A two-helix minibinder against a Paenibacillus phosphotransferase domain

The surface that this binder covers is made mostly of beta strands, with adjoining loops and a small piece of helix. It offers both hydrophobic side chains and polar or charged ones, and it belongs to an aminoglycoside phosphotransferase domain-containing protein from Paenibacillus.

The target sequence, which may be one domain of that protein: MERLDEVIWVEKTSFVDELLGQELTVSSIPAGLEADVMKFCSRTDCAVLKIWNKTSNPDVHFQHGLLAALRHRGISVSTSHGWGYTPSRHKVLLTSYDGCPPSTITTQHAKDFADLLLGLHQLSVRELEPALLKTYDFIPYFYPGIEEHQDIRAELLPLVKISELKQNKLIHGDFNLGNILDNQGKYTIIDWTNAQLGDARYDLAWSSFLIHIYNGEMLASAFRNAYLSGSEFDTEKIRRFEAIACLRWLLLLRTADVPRTETTIQRVNDIIIGNKYLNTTLVLV

The starting binder, 63 residues long: GEEEERKFEEFFRVQREHSAVMARLEAAGGKDPELIAEAARLKRRIFELAREIHELQLAREAQ

In silico complex, binder last:
Amino acid sequence: MERLDEVIWVEKTSFVDELLGQELTVSSIPAGLEADVMKFCSRTDCAVLKIWNKTSNPDVHFQHGLLAALRHRGISVSTSHGWGYTPSRHKVLLTSYDGCPPSTITTQHAKDFADLLLGLHQLSVRELEPALLKTYDFIPYFYPGIEEHQDIRAELLPLVKISELKQNKLIHGDFNLGNILDNQGKYTIIDWTNAQLGDARYDLAWSSFLIHIYNGEMLASAFRNAYLSGSEFDTEKIRRFEAIACLRWLLLLRTADVPRTETTIQRVNDIIIGNKYLNTTLVLV
Amino acid sequence: GEEEERKFEEFFRVQREHSAVMARLEAAGGKDPELIAEAARLKRRIFELAREIHELQLAREAQ
């Protein structure tokens, strides 16, 4: 069992020492396959420790520094209290406790979340330290294993080429509704594992796609329209990125255990049929 | 691999050494300049080892 007082900190704030000087209540939070998440509460404060399994190789130093820089610049992110290793050699990150994802998503939520994403994309990257400006090759990063999926690859490569992809904005890389926490109306963006310099249009299109297939067209439209009302993006170019995002999910369906229902599949098929940049042979049976 | 294991062993050893220096610094009233310098040196080494471990893990994943 991993213990907070046994973490070997590479970096920490004084909050870590203050928390450890108090009696703590410990509970587990449901988490994905890559990590365990534990909540530690004193009488006055709570914190969350993320403990990655050994098959995950997150850059936790980067996440710690990024959270500090984003918070300093007014982006609604967790406070990062420290990072390090357990004696068992698991990477860990300690952050503020920022609530839970909303249980019911409304049109107002969609608009508020669009504002969060837009605010992130409006951040001037020139003000960030160079170590925080990571760049990756787009297709290898977001479409690993695509060489074994020639039908998807044949659609993706021309679309990325004509999209005129830019890597000039800090993107979240997986801005979905499960990564937004609500604490009494205060929203916090979590899970910055995929943060990089990328194309804001792709970040928007991925988020919109996930909202569409899991929450419905009405919420996805509210989200996308609220974002676009604050931007000058060309709507036709956004449709290209929507096709690119759809192809990401189709690859994930083949290579990972993504959540889906019959309704999810029907919505994906509706998107494929309705986007002129996607071949209708991709429709799922 | 074997190199990653050696780096972790070094990381934990340096961390223990840093903790011992910090305890000596506290016992000396927090103002001993040689202990301050040694603690800083060990902390820089801890950062270097953490980065090297991460780089080894990425290189193994890419294989």
């Amino acid at each position: 069992m991993e213990r907070l007082d046994e973490v070997i900190w590479v970096e920490k704030t004084s909050f870590v020492d203050e928390l450890l000087g108090q009696e703590l209540t410990v509970s587990s939070i449901p988490a994905g396959l890559e990590a365990d998440v534990m909540k530690f509460c004193s009488r006055t404060d709570c914190a969350v420790l993320k403990i990655w399994n050994k098959t995950s190789n997150p850059d936790v130093h980067f996440q710690h520094g990024l959270l500090a820089a984003l918070r300093h610049r007014g982006i609604s992110v967790s406070t990062s209290h420290g990072w390090g290793y357990t004696p068992s050699r698991h990477k860990v990150l300690l952050t503020s406790y920022d609530g839970c994802p909303p249980s019911t998503i409304t049109t107002q939520h969609a608009k508020d979340f669009a504002d969060l994403l837009l605010g992130l994309h409006q951040l001037s990257v020139r003000e960030l330290e160079p170590a925080l400006l990571k760049t990756y090759d787009f297709i290898p990063y977001f479409y690993p294993g695509i060489e074994e999926h020639q039908d998807i690859r044949a659609e993706l490569l021309p679309l990325v080429k004509i999209s005129e992809l830019k890597q000039n904005k800090l993107i979240h890389g997986d801005f979905n509704l499960g990564n937004i926490l609500d604490n009494q109306g205060k929203y916090t963006i979590i899970d910055w594992t995929n943060a990089q310099l990328g194309d804001a249009r792709y970040d928007l299109a991925w988020s919109s796609f996930l909202i569409h297939i899991y929450n419905g067209e009405m919420l996805a439209s509210a989200f996308r329209n609220a974002y676009l009302s604050g931007s000058e993006f060309d709507t036709e170019k956004i449709r290209r990125f929507e096709a690119i995002a759809c192809l990401r999910w189709l690859l994930l369906l083949r290579t990972a255990d993504v959540p889906r229902t019959e309704t999810t599949i029907q919505r994906v098929n509706d998107i494929i049929i309705g986007n002129k940049y996607l071949n209708t042979t991709l429709v799922l049976v | 691999g074997e190199e990653e294991e050696r780096k972790f062993e070094e990381f934990f050893r340096v961390q223990r050494e840093h903790s011992a220096v910090m305890a000596r610094l506290e016992a000396a009233g927090g103002k001993d300049p040689e202990l301050i310098a040694e603690a800083a040196r060990l902390k820089r080494r801890i950062f270097e080892l953490a980065r090297e471990i991460h780089e080894l893990q990425l290189a193994r994943e890419a294989q």

Every structure here is computed, and every effect on binding is a judgment drawn from a predicted interface, with nothing measured.

At the start, the binder's first helix lays F8, F11, F12 and Q15 across target residues I8, V10, Y85, P87 and R89, while binder E5 forms a salt bridge with R89. On the second helix, I46, F47 and A50 gather around target V10, and K43 hydrogen bonds to its backbone. Farther along, binder H54 and Q57 hydrogen bond to target K91, and binder E61 to target N57. We compare each candidate with the reference, meaning the best design so far, and all mutations are in the binder.

1. Does F8->W do anything to binding at all? Yes, it is predicted to weaken it. F8 sits on the first helix, against the ring of target Y85 and the long side chain of target R89. Tryptophan keeps both partners, and elsewhere binder A50 gains packing with target Y85, as does binder E61 with target N57. The contacts therefore don't explain the decline, and they remind us that added contact need not make a better interface. The starting design remains the reference.

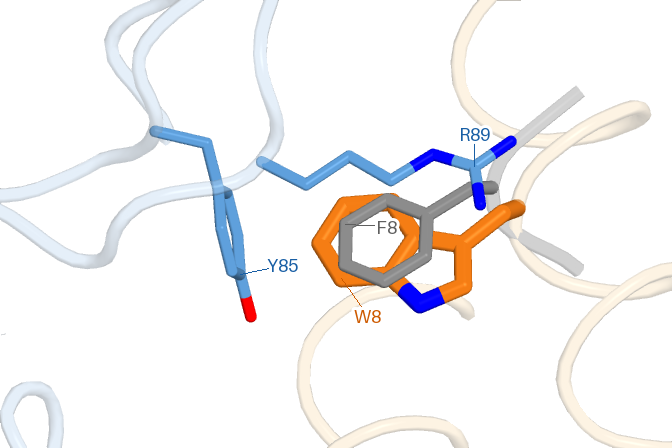
F8->W beside target Y85 and R89, with the old side chain in gray, the new one in orange and the target's residues in blue. Here and below, any dashes link polar atoms that lie close in one sampled model; some don't hold up in repeat predictions, and the text doesn't count them.

2. Would dropping Q57->S from the panel mean missing a better binder? No, predicted binding falls sharply. Glutamine reaches from the second helix to hydrogen bond with target K91, whereas the serine candidate cannot be placed on the target with any confidence. Serine can form hydrogen bonds too, but it is much shorter, so a reasonable inference is that it cannot span the gap to the lysine. We keep Q57.

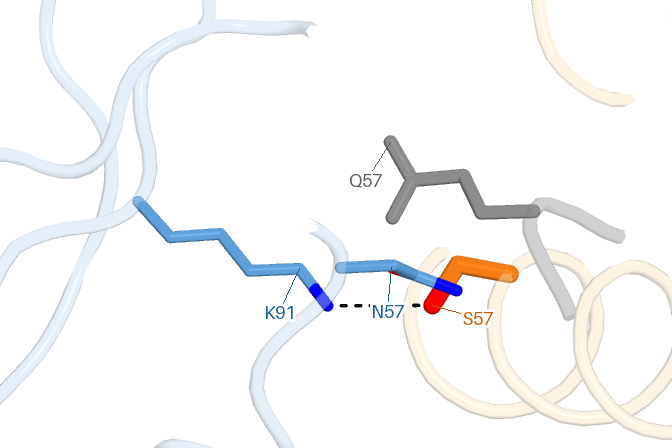
Q57->S, shown with target N57 and K91.

3. If we introduce F8->V, should we expect the binder to improve? No, expect a large decline. Phenylalanine presents a broad, flat face to target Y85 and R89, and with valine in its place no reliable bound arrangement emerges. Valine is hydrophobic but short, and its branching near the backbone suits a helix poorly. Either feature could matter, and F8 stays.

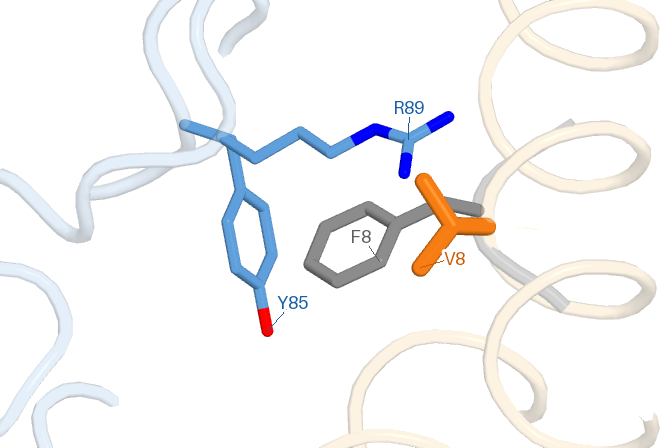
F8->V near target Y85 and R89, with the candidate laid onto the earlier design's pose.

4. Does F47->K make any difference to binding? Not really, the prediction is neutral. From the second helix, F47 touches target V10, E11 and H61. Lysine gives up H61, still lies along V10 and E11, and adds a salt bridge with E11. The charge pair may roughly repay the loss of the ring, but with no clear gain the reference is unchanged.

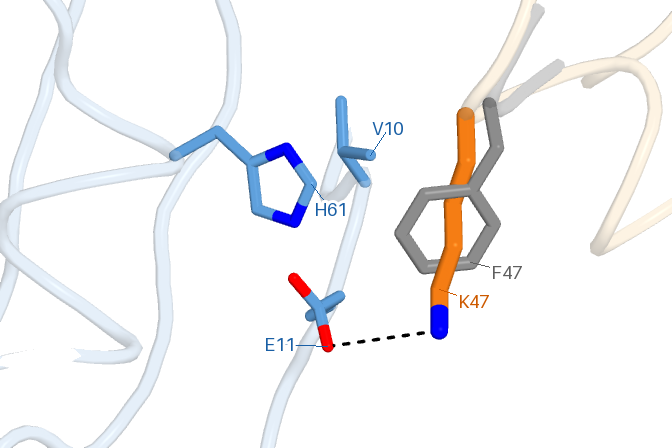
F47->K among target V10, E11 and H61.

5. Suppose we leave F47->L off the panel: do we miss a better binder? Yes, it is predicted to bind better. Leucine holds on to target V10 while losing the ring's contacts with E11 and H61 in this model. Contacts alone don't account for the gain. Perhaps a smaller hydrophobic side chain, and one well suited to helices, fits more easily beside the valine. L47 is carried forward in the new reference.

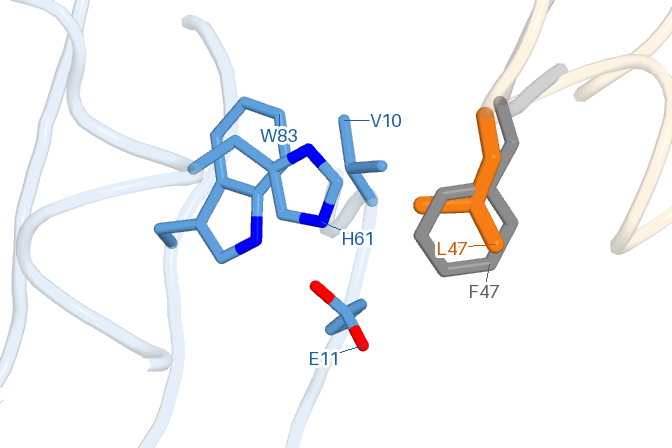
F47->L, with target V10, E11, H61 and W83 drawn.

6. With L47 in place, should we expect F8->W to improve the binder? No, expect no meaningful change. Tryptophan again takes over phenylalanine's contacts with target Y85 and R89, and binder A50 again picks up Y85. The mutation that costs something in the starting design is tolerated here, so its effect seems to depend on the rest of the binder, in a way the contacts don't reveal. The reference keeps F8.

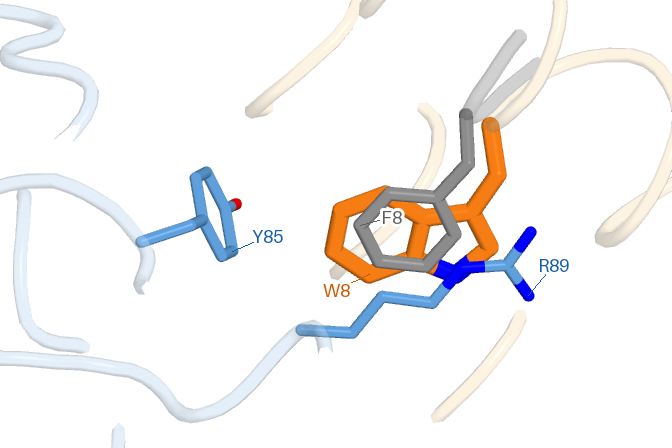
F8->W, shown with target Y85 and R89.

7. Does F11->Y affect binding at all? Yes, it greatly weakens the predicted binding. F11, on the first helix, nestles among target I8, V10 and Y85. Tyrosine adds only a hydroxyl, yet the candidate has no trustworthy placement on the target. A likely reading is that this hydrophobic spot lacks either the room for that group or a partner to replace the water it would shed. F11 stays.

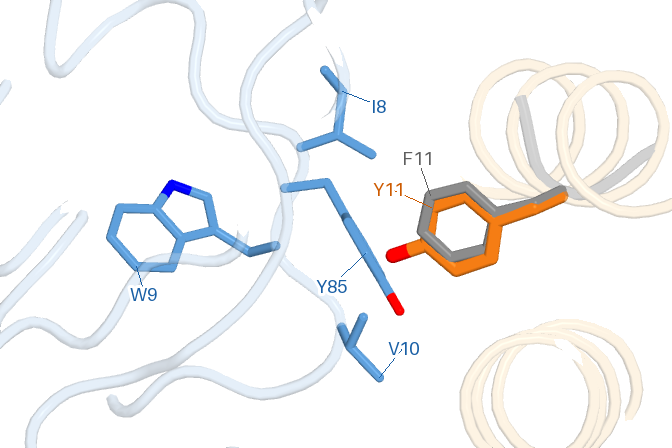
F11->Y amid target I8, W9, V10 and Y85, with the candidate superimposed on the earlier design's pose.

8. Would we pass over a better binder by dropping F8->T? No, computed binding is far worse. The ring that rests on target Y85 and R89 is gone, and the prediction no longer settles on a bound position. Threonine has much the same shape as valine but is more polar. Their shared outcome suggests that a short, branched side chain serves this position badly whatever its polarity, so we retain F8.

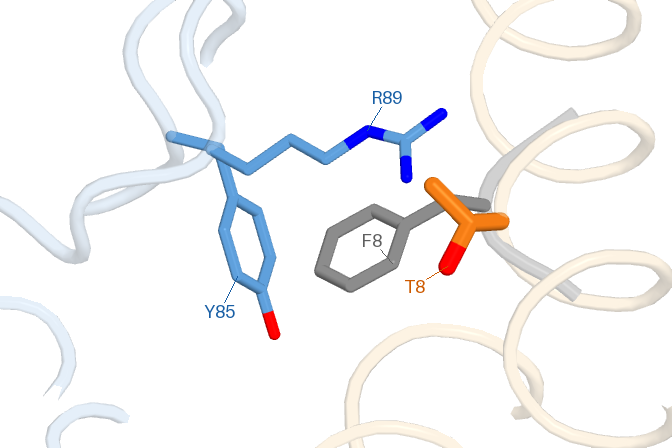
F8->T by target Y85 and R89, with the candidate overlaid on the earlier design's pose.

9. If we make L47->R, should the binder get better? No, expect a decline. Leucine sits against target V10, while arginine only grazes V10 and E11. We might have hoped for a salt bridge like the one lysine makes here, but none appears. Arginine seems to give up hydrophobic packing without a charge pair in return, which shows that two positive residues need not be interchangeable. L47 remains.

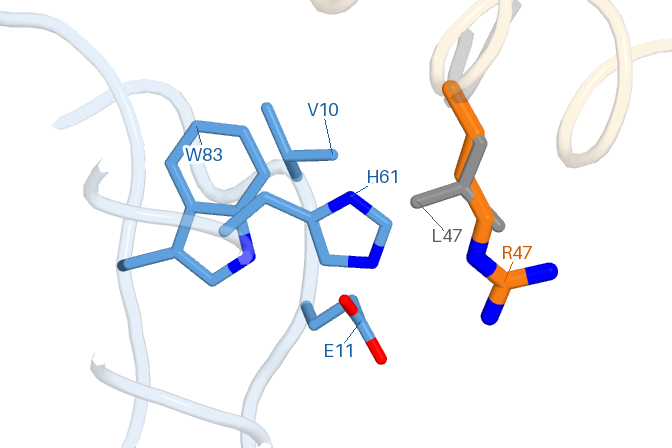
L47->R, shown with target V10, E11, H61 and W83.

10. Does A50->Q do anything to binding? Yes, it is predicted to weaken it severely. The methyl group of A50, on the second helix, tucks against target V10 and W83. With glutamine, the binder's position becomes too uncertain for us to read new contacts. The helix probably lies so close to the target here that a longer, polar side chain has nowhere to go. We keep the alanine.

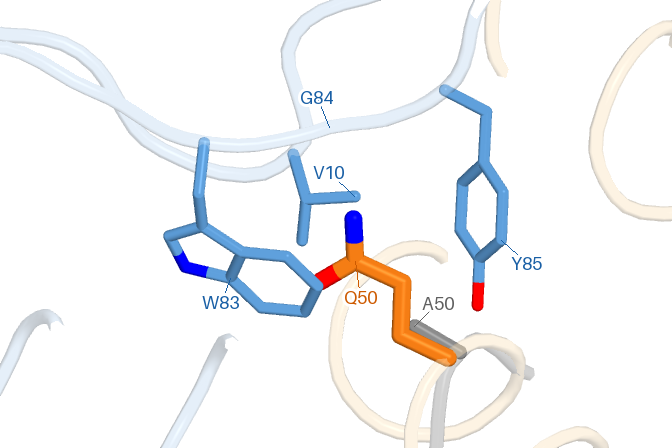
A50->Q near target V10, W83, G84 and Y85, with the candidate placed on the earlier design's pose.

11. If F8->R comes off the panel, do we lose a better binder? No, predicted binding declines. Where phenylalanine lies on target Y85 and R89, arginine would bring a positive charge close to that of R89. The modelled binder adopts a different pose, in which R8 merely brushes target V285. Repulsion and the loss of aromatic packing could both contribute to the move. The reference is unchanged.

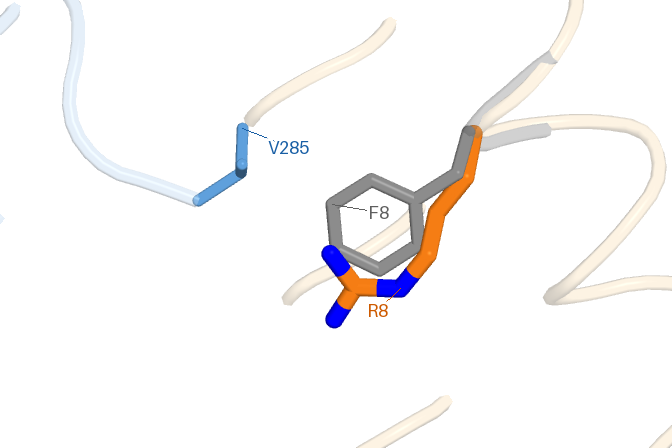
F8->R and target V285, with the old binder laid onto the new pose.

12. Should we expect an improvement from Q57->H? No, expect weaker binding. Histidine hydrogen bonds to target K91 just as glutamine does, so the contacts leave the loss unexplained. One possibility is that a rigid ring meets the lysine at a less favorable angle than a flexible amide can. Q57 stays in the reference.

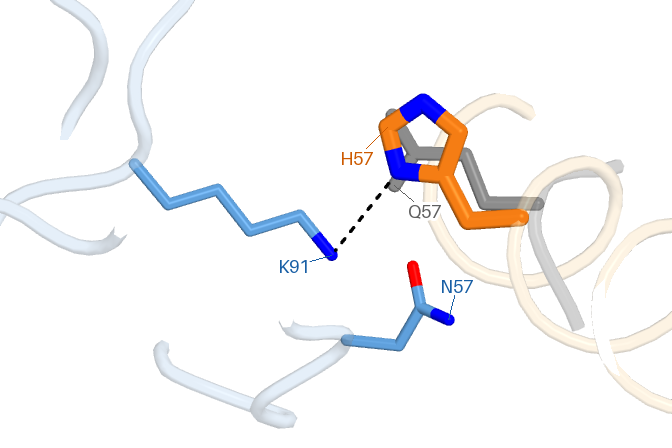
Q57->H beside target N57 and K91.

13. Does K43->Q change binding at all? Yes, it is predicted to strengthen it. Although K43 on the second helix bonds to the target backbone in the starting model, in the current reference it makes only glancing contact with target W9 and V10. Glutamine forms a hydrogen bond to the backbone of V10. Its neutral amide can both donate and accept such bonds, which plausibly suits the exposed backbone of a strand. Q43 joins L47 in the reference.

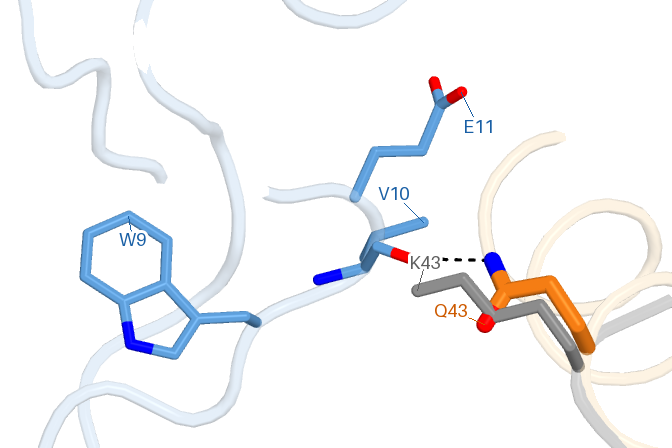
K43->Q, with target W9, V10 and E11 drawn.

14. Would dropping Q15->H mean missing a better binder? Yes, its predicted binding is stronger. In the current reference, Q15 on the first helix leans on target I8 and hydrogen bonds to the backbone of target W9. Histidine does the same, so no new contact explains the gain. Its flat ring may cover I8 better, or lose less freedom of motion on binding. H15 is carried forward.

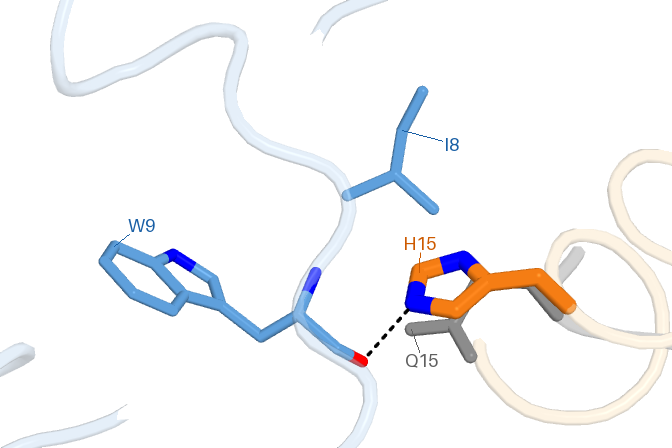
Q15->H next to target I8 and W9.

The best design overall combines F47->L, K43->Q and Q15->H: GEEEERKFEEFFRVHREHSAVMARLEAAGGKDPELIAEAARLQRRILELAREIHELQLAREAQ

It is predicted to bind far better than the starting design, and its interface is modelled with confidence. In this model binder L47 lies against target H61 instead of V10, so we should be cautious about assigning that leucine a fixed partner.

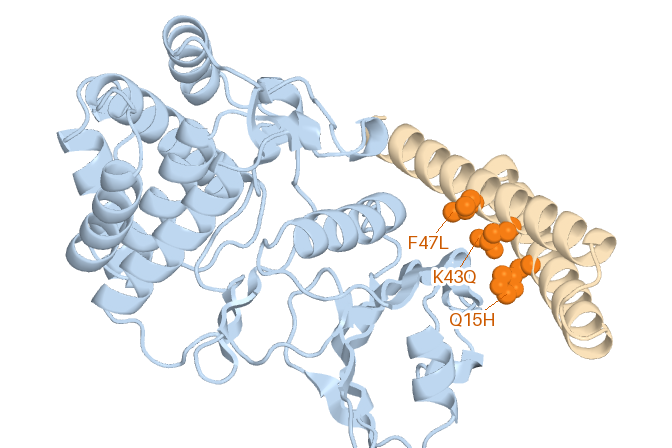
The whole final complex, with the target in pale blue, the binder in pale orange and the side chains that differ from the start as orange spheres.

What, then, does this target want from a binder? The predictions favor aromatic rings on the first helix, with phenylalanine at binder position 8 against target Y85 and R89, and phenylalanine at 11 among target I8, V10 and Y85. On the second helix they favor leucine at 47 and a small alanine at 50, close to target V10 and W83. Around this hydrophobic center they favor particular hydrogen bonding side chains: histidine at 15 and glutamine at 43 for the backbone of target W9 and V10, and glutamine at 57 for target K91. Binder E5, F12, I46, H54 and E61 also contact the target, but no candidate tests them.

The predictions disfavor short, branched residues or arginine at binder position 8, where tryptophan is at best neutral. They also argue against a hydroxyl on the ring at 11, glutamine's bulk at 50, and serine or histidine at 57. At 47, a positive charge near target E11 brings no predicted gain, and a compact hydrophobic side chain is the favored choice.